Interviewer: The target is a bacterial nuclease, with this sequence: MAMTPEGKVKKKIVEQLKALGCYYFFPATGGYGKSGVPDIVGCYNGKFFGIECKAGKNTPTALQEKNLREISEAYGIACVVNEDNMNDIKQILGG

The starting antibody Fv, numbered sequentially along its heavy chain (HC) and its light chain (LC), is: VH: QVQLVQSGAEVKKPGASVKVSCKASGYSFIYYNIHWVRQAPGQGLEYMGWIFPGQGVTNYAQKFQGRVTMTRDTSISTVYMEVRRLRSDDTAVYYCATSLGDDAVWGQGTLVTVSS VL: DIVMTQSPSSLSASVGDRVTITCRASQNVDDDLHWYQHEPGKAPKLLIYAADSLAGGVTSRFSGSGSGTDFTLTISTLQPEDFATYYCLQSESRPLTFGGGTKVDIK

Structure prediction before any mutation:
């Protein structure tokens, strides 16, 4: 079975996070957590990061944008990742 | 409506520098890469590099390493691309571009002419 | 750098023809291969991303296929507005690299 377009984006991200040695996870809220959190969150070199994964025509919802803004305002690394930049995560996080 | 609007055409002498601006509107530009691409007269498209404006992280094609600097000013949603020590073969149209959803958004292009 | 070799470098075709353009990468680029259309005096236009996904607003006359090192752009029924230069772009490895282009001219 072919991987979904978003599944491919996530796979490319995870490969790079593993190569960097990041602490990361996929938030699961179950209705109890903060809404619109990024698909992947973690920490690298002492900095919190949030990665919103998108594929095809999809873009962040207003709530997802709010979470990205809050991360950025707290001096974390916030990014939206799609087929354009899914191979750039090592450099975005690691420099 | 997403737009990238570039600064106007420039004429420069060899040895000078040029700085092209690219102002983003209609989206939250700090979360996405912005790419720079040029095309010299009669030539194909040439990739120069990208900047991630949120962190200011850059990646340059090896040909341009050491001569090109990309920067940003997040307060006005603008990125800049500077080419130093210009040569006549740097004459080209320079484009900024970003990818949003299933589309690519390009600036209108900036002609830089390098002549003595 | 990954070298992207396009074939042919140019071709002549008539309206209604099926046109096929190929792009070969010097090493594996997975499906991180994109196709652009470029007309003189305009910004490039994305046609196909991720090897086979149609970009927003692009006519289904365009299609892409391939993975790894060998990729194909197909125009099923050439129209007058399709006479342009076509470029492939790989985004798997850094730096990103364009192919040399394929100019499609009217016969």
């Amino acid at each position: 079975m072919a991987m979904t377009p978003e599944g491919k984006v996530k796979k490319k991200i995870v490969e790079q996070l593993k190569a960097l040695g990041c602490y990361y996870f996929f938030p699961a809220t179950g209705g109890y957590g903060k809404s619109g959190v990024p698909d992947i969150v973690g920490c690298y070199n002492g900095k919190f990061f949030g990665i919103e994964c998108k594929a095809g025509k999809n873009t962040p919802t207003a709530l997802q944008e709010k979470n990205l803004r809050e991360i950025s305002e707290a001096y974390g690394i916030a990014c939206v990742v799609n087929e354009d930049n899914m191979n750039d995560i090592k450099q975005i996080l690691g420099g | 409506q997403v737009q990238l609007v570039q600064s106007g055409a420039e004429v420069k002498k060899p040895g000078a520098s040029v700085k092209v601006s690219c102002k983003a509107s209609g989206y939250s530009f700090i979360y996405y890469n912005i790419h720079w691409v040029r095309q010299a007269p009669g030539q194909g498209l040439e990739y120069m590099g990208w900047i991630f404006p949120g962190q200011g992280v850059t990646n340059y094609a090896q040909k341009f390493q050491g001569r090109v600097t990309m920067t940003r000013d997040t307060s006005i949603s603008t990125v800049y691309m500077e080419v130093r020590r210009l040569r006549s073969d740097d004459t080209a149209v320079y484009y900024c571009a970003t990818s949003l959803g299933d589309d690519a958004v390009w600036g209108q292009g900036t002609l830089v002419t390098v002549s003595s | 750098d990954i070298v992207m070799t396009q074939s042919p470098s140019s071709l002549s075709a008539s309206v209604g023809d099926r046109v096929t353009i190929t792009c070969r990468a010097s090493q594996n680029v997975d499906d991180d291969l994109h196709w652009y259309q470029h007309e003189p005096g305009k910004a490039p236009k994305l046609l196909i991303y991720a090897a086979d996904s149609l970009a927003g607003g692009v006519t289904s006359r365009f299609s892409g296929s391939g993975s790894g090192t060998d990729f194909t752009l197909t125009i099923s029924t050439l129209q007058p507005e399709d006479f342009a230069t076509y470029y492939c772009l790989q985004s798997e490895s850094r730096p990103l690299t364009f192919g040399g282009g394929t100019k499609v001219d009217i016969k």

Designer: Every structure and binding effect we discuss is inferred by computation, and none is measured.

Interviewer: What does S to N at HC position 99 do?

Designer: S99, in CDR-H3, rests against target D84. The substitution is predicted to be neutral, so the parent sequence keeps serine. N99 preserves the contact and adds a hydrogen bond to D84, which may only repay the cost of shedding water.

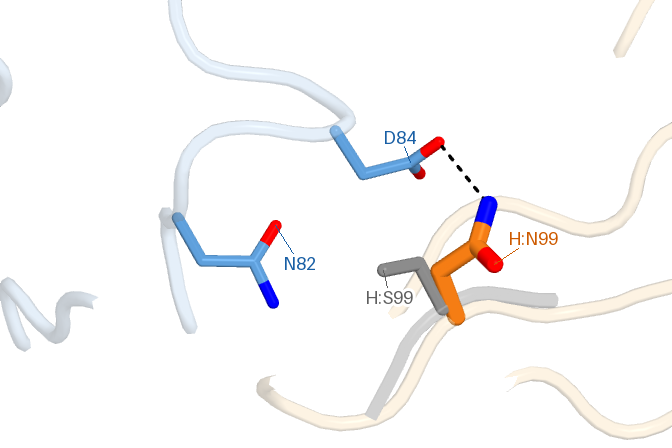
S to N at HC position 99 near target N82 and D84, with the old side chain gray, the new one orange and target residues blue. Each close-up shows one of several predicted models, with close polar atoms joined by dashes; some don't hold up in repeat predictions, and the text doesn't count them.

Interviewer: And Y to Q at HC position 32?

Designer: Y32, in CDR-H1, lies against target V80. Predicted affinity decreases. Q32 still reaches V80 and CDR-H3 gains contacts, but HC H35 no longer packs against target D84. A flexible amide may fill this space less well than tyrosine.

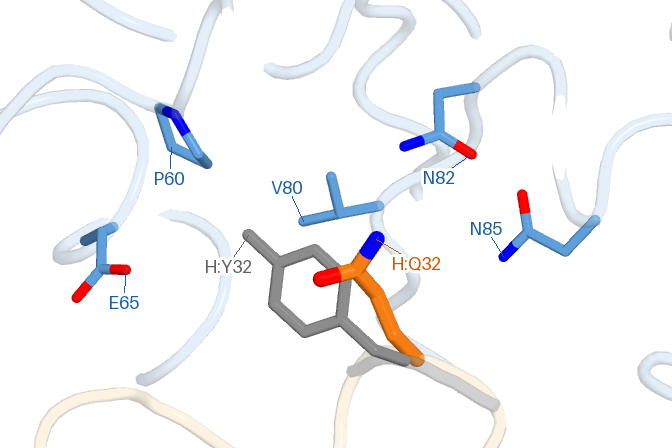
Y to Q at HC position 32, with target P60, E65, V80, N82 and N85.

Interviewer: What about Y to F at HC position 32, with D to L at LC position 30 and R to K at LC position 94?

Designer: Y32 touches target V80, while D30 in CDR-L1 and R94 in CDR-L3 form salt bridges with target K12 and D88, respectively. Predicted binding is far weaker. This mutant cannot be placed reliably on the target, so contacts offer no explanation.

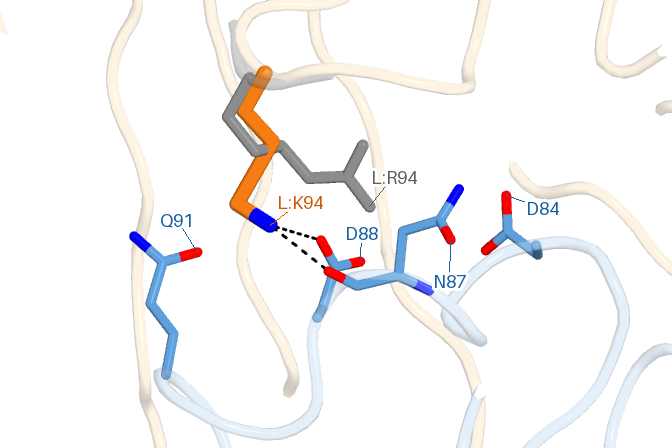
R to K at LC position 94, with target D84, N87, D88 and Q91.

Interviewer: And Y to F at HC position 32 alone?

Designer: That removes only the hydroxyl from the ring against target V80. Predicted affinity decreases sharply. F32 still meets V80, but HC D102 loses its hold on target G56, while HC L100 and D103 gain contacts. The hydroxyl may help position the loops, though the contacts don't explain so large an effect.

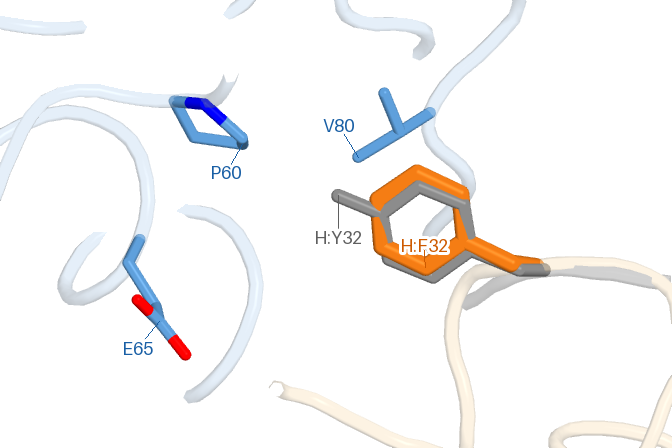
Y to F at HC position 32, with target P60, E65 and V80.

Interviewer: How does S to Y at LC position 91 fare?

Designer: S91, in CDR-L3, hydrogen-bonds through its backbone to target N87. The substitution is expected to hurt badly. Y91 lies against target E83 and M86, but the N87 bond disappears, as does the backbone bond between HC D102 and target G56. The bulky ring probably nudges the partners out of alignment.

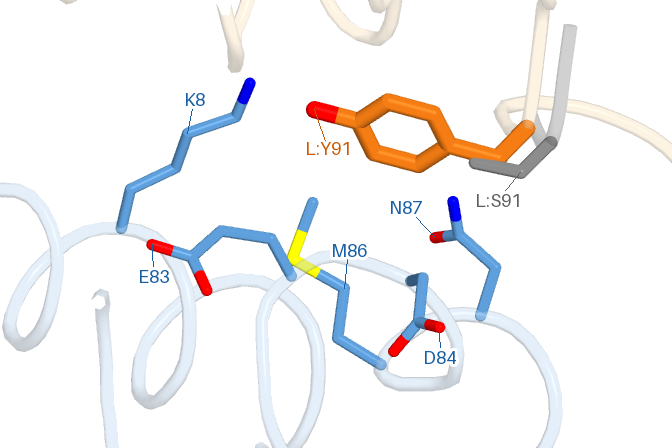
S to Y at LC position 91, with target E83, M86 and N87.

Interviewer: What about Y to D at HC position 32, H to L at LC position 34 and A to S at LC position 50?

Designer: Y32 sits on target V80, H34 has no stable contact, and A50 grazes target E83. Predicted binding is weaker. D32 hydrogen-bonds to target N85 but brings its negative charge near target D84, while L34 and S50 make little or no contact. Repulsion and lost packing are plausible causes, though no substitution is isolated.

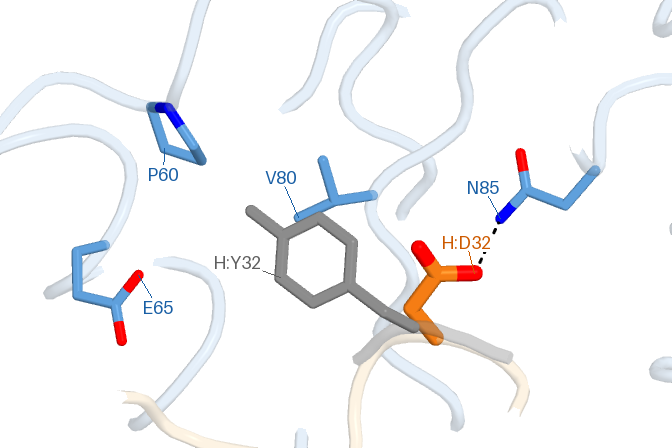
Y to D at HC position 32, with target P60, E65, V80 and N85.

Interviewer: And G to E at HC position 101?

Designer: G101, in CDR-H3, skims the target loop from G56 to T59. The substitution is predicted to be deleterious. E101 does pack against T59, so the cost may lie in confining a charge or losing glycine's backbone freedom.

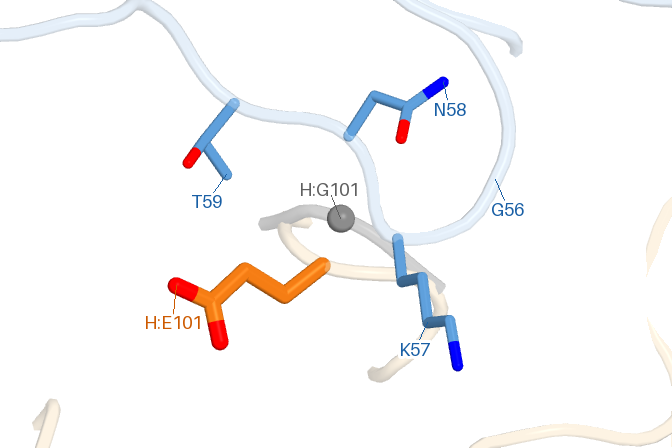
G to E at HC position 101, with target G56, K57, N58 and T59.

Interviewer: What happens with Y to A at LC position 49?

Designer: This framework tyrosine leans on target G56 and E83. Predicted affinity decreases greatly. A49 reaches neither, and HC D102 loses its backbone bond to G56. The ring seems to brace this part of the interface.

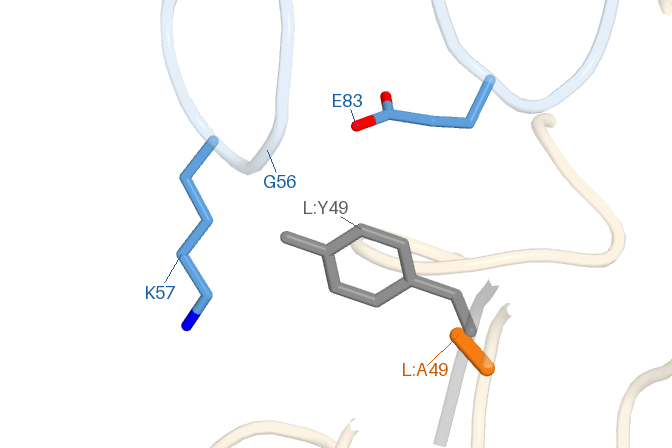
Y to A at LC position 49, with target G56, K57 and E83.

Interviewer: And Y to T at HC position 31?

Designer: Y31, in CDR-H1, covers target L68, A78, C79 and V80, and hydrogen-bonds to the backbones of R69 and V80. The substitution is expected to hurt. T31 keeps the contacts along the target strand but loses L68 and R69 on the helix, and HC S28 loses its bond to target E65. Threonine is probably too short to span both strand and helix.

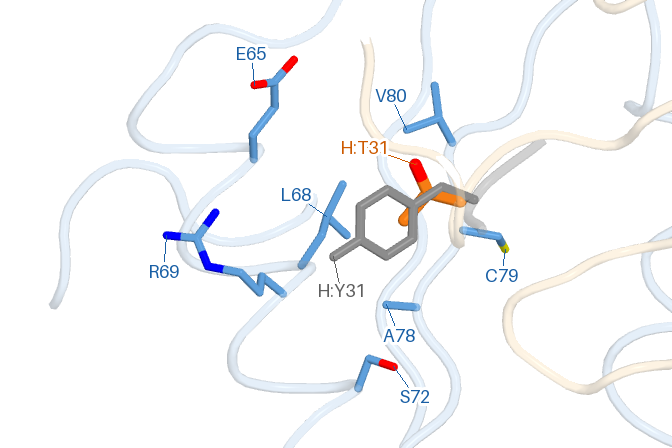
Y to T at HC position 31, with target L68, R69, A78, C79 and V80.

Interviewer: What does N to S at HC position 33 do?

Designer: N33, in CDR-H1, hydrogen-bonds to target D88. Predicted binding is much weaker, and no trustworthy arrangement of the complex emerges. Serine may fall short of D88, but that is conjecture.

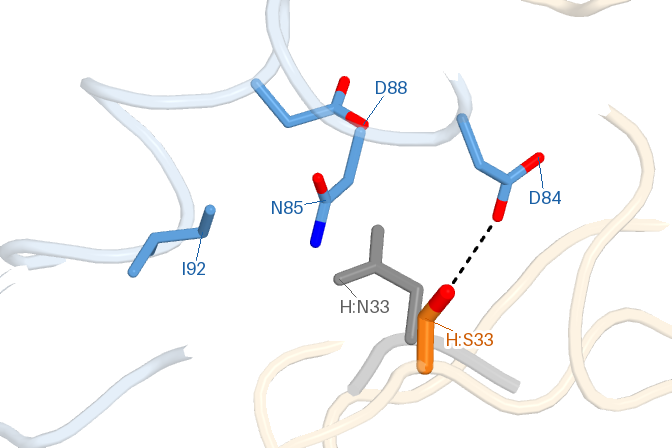
N to S at HC position 33, with target D84, N85, D88 and I92.

Interviewer: In the HC, what about I to T at position 30, Y to D at position 31 and Q to Y at position 55?

Designer: I30 brushes target S72 and A78, Y31 covers the patch around target L68 and V80, and Q55, in CDR-H2, meets target I77. The mutant is predicted to be strongly deleterious, and its placement is uncertain. A charge on that nonpolar patch could be costly, but the substitutions cannot be separated.

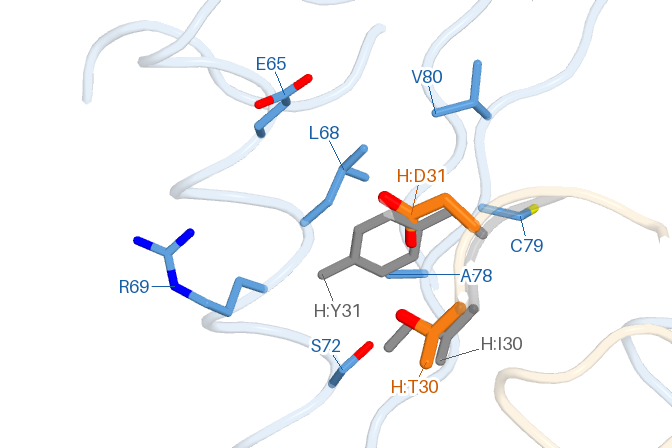
Y to D at HC position 31 and I to T at HC position 30, with target L68, S72, A78 and V80.

Interviewer: And S to G at HC position 99?

Designer: That removes the side chain resting on target D84. Predicted affinity decreases. G99 hardly reaches D84, HC D102 loses its bond to target G56, and LC Y49 slips off target E83, although HC L100 gains a backbone bond to D84. Glycine may loosen the loop. The parent sequence is still the starting one.

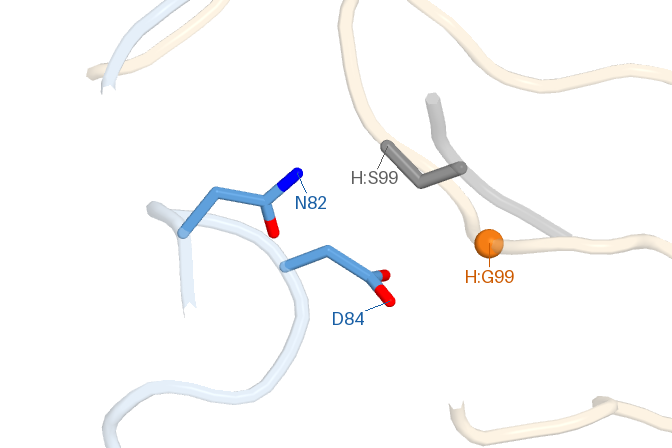
S to G at HC position 99, with target N82 and D84.

Interviewer: How does E to Y at LC position 92 fare?

Designer: E92, in CDR-L3, forms a salt bridge with target K12. Predicted affinity increases, and Y92 enters the parent sequence. It only grazes target K12 and N87, so contacts don't explain the gain. LC D30 and D32 already pair with K12, so perhaps another acid there is surplus.

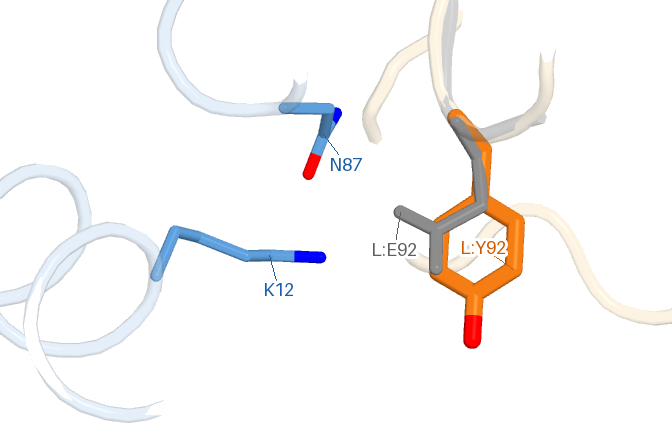
E to Y at LC position 92, with target K12 and N87.

Interviewer: What about H to R at HC position 35, D to R at LC position 31 and Y to H at LC position 49?

Designer: H35, in CDR-H1, hydrogen-bonds to target D84. D31, in CDR-L1, pairs with target K8, and Y49 touches target G56 and E83. Predicted binding is weaker, so the parent sequence stands. R35 forms salt bridges with target D84 and D88, but R31 loses K8, H49 keeps only E83, and CDR-H2 loses contacts with target Q91 and I92. Together these losses may outweigh the new bridges.

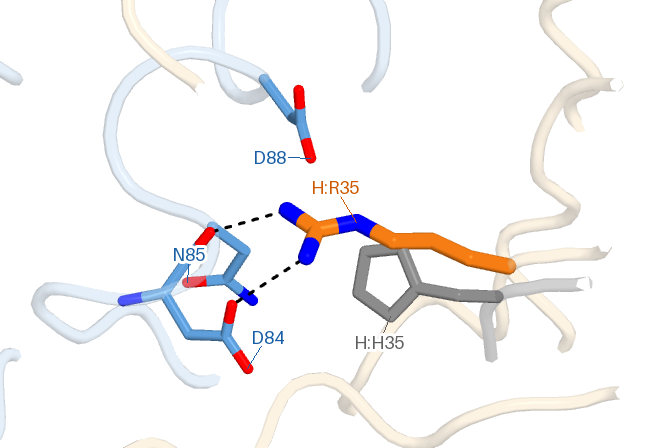
H to R at HC position 35, with target D84, N85 and D88.

Interviewer: And S to L at HC position 99?

Designer: The serine still rests on target D84. Leucine is expected to hurt. It makes the same contact, but presumably screens the carboxylate from water without offering a polar partner.

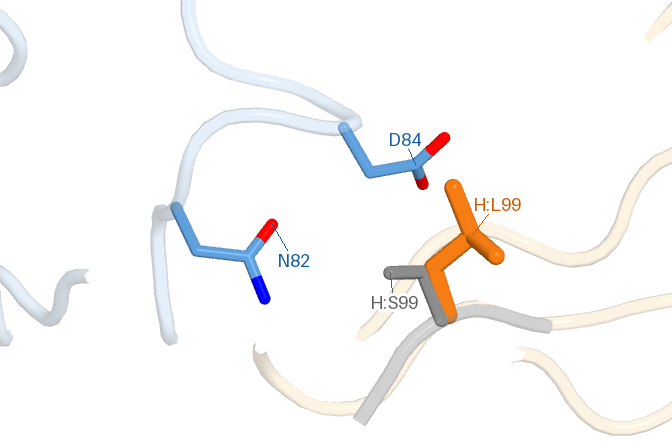
S to L at HC position 99, with target N82 and D84.

Interviewer: And S to R at HC position 99?

Designer: Again, the serine's contact is target D84. Predicted binding is stronger, and R99 joins the parent sequence. It keeps that contact and forms a salt bridge with target E83, while HC N33 gains a hydrogen bond to target N85. Length and positive charge probably suit this acidic loop, a combination that asparagine, glycine and leucine lack.

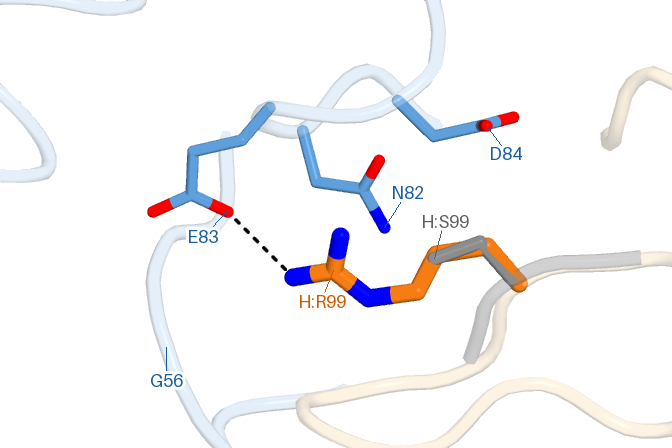
S to R at HC position 99, with target G56, N82, E83 and D84.

Interviewer: What about Y to F at HC position 31, L to Y at HC position 100 and L to N at LC position 96?

Designer: Y31 spans the target's helix and strand, bonding to the backbone of target R69. L100, in CDR-H3, brushes target T59, and L96, in CDR-L3, has no stable contact. The mutant is predicted to be beneficial and becomes the parent sequence. F31 trades the R69 bond for packing and keeps its other contacts, Y100 settles against T59, and N96 stays off the target. HC S28 also gains a hydrogen bond to R69. Closer aromatic packing may be responsible, but no single substitution can take the credit.

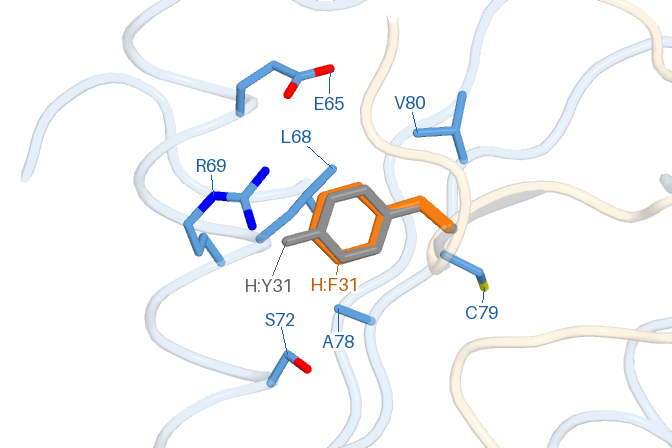
Y to F at HC position 31, with target L68, R69, A78, C79 and V80.

Interviewer: Which design is best overall?

Designer: The one carrying HC F31, R99 and Y100 with LC Y92 and N96. Its predicted binding is far stronger than the starting design's, and its interface is modelled with confidence. Its sequence is: VH: QVQLVQSGAEVKKPGASVKVSCKASGYSFIFYNIHWVRQAPGQGLEYMGWIFPGQGVTNYAQKFQGRVTMTRDTSISTVYMEVRRLRSDDTAVYYCATRYGDDAVWGQGTLVTVSS VL: DIVMTQSPSSLSASVGDRVTITCRASQNVDDDLHWYQHEPGKAPKLLIYAADSLAGGVTSRFSGSGSGTDFTLTISTLQPEDFATYYCLQSYSRPNTFGGGTKVDIK

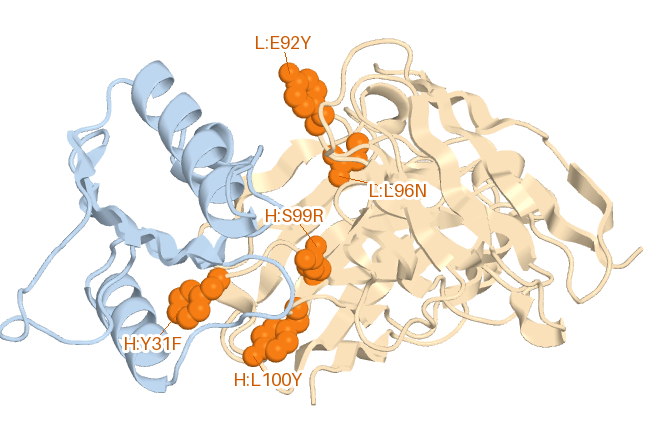
The whole final complex, with the target pale blue, the binder pale orange and side chains that differ from the start as orange spheres.

Interviewer: What does this target want from a binder?

Designer: The predictions favor an aromatic ring at HC position 31, spanning target L68 and the strand from A78 to V80, with tyrosine beside it at HC position 32. Target E83, D84 and D88 suit polar or positive partners: HC N33, H35 and R99, and LC R94. Target K8 and K12 are met by the aspartates at LC positions 30 to 32.

The favored design also holds the target loop from G56 to T59 with LC Y49 and HC Y100 and D102. HC W50 and F52 cover target I92, though neither is varied here.

The predictions argue against shrinking HC N33 or LC Y49, replacing HC Y32 even with phenylalanine, and placing threonine at HC position 31, tyrosine at LC position 91, glutamate at HC position 101, or glycine or leucine at HC position 99. They favor adding contacts while the surrounding ones stay intact, since an extra hydrogen bond or salt bridge alone does not ensure stronger predicted binding.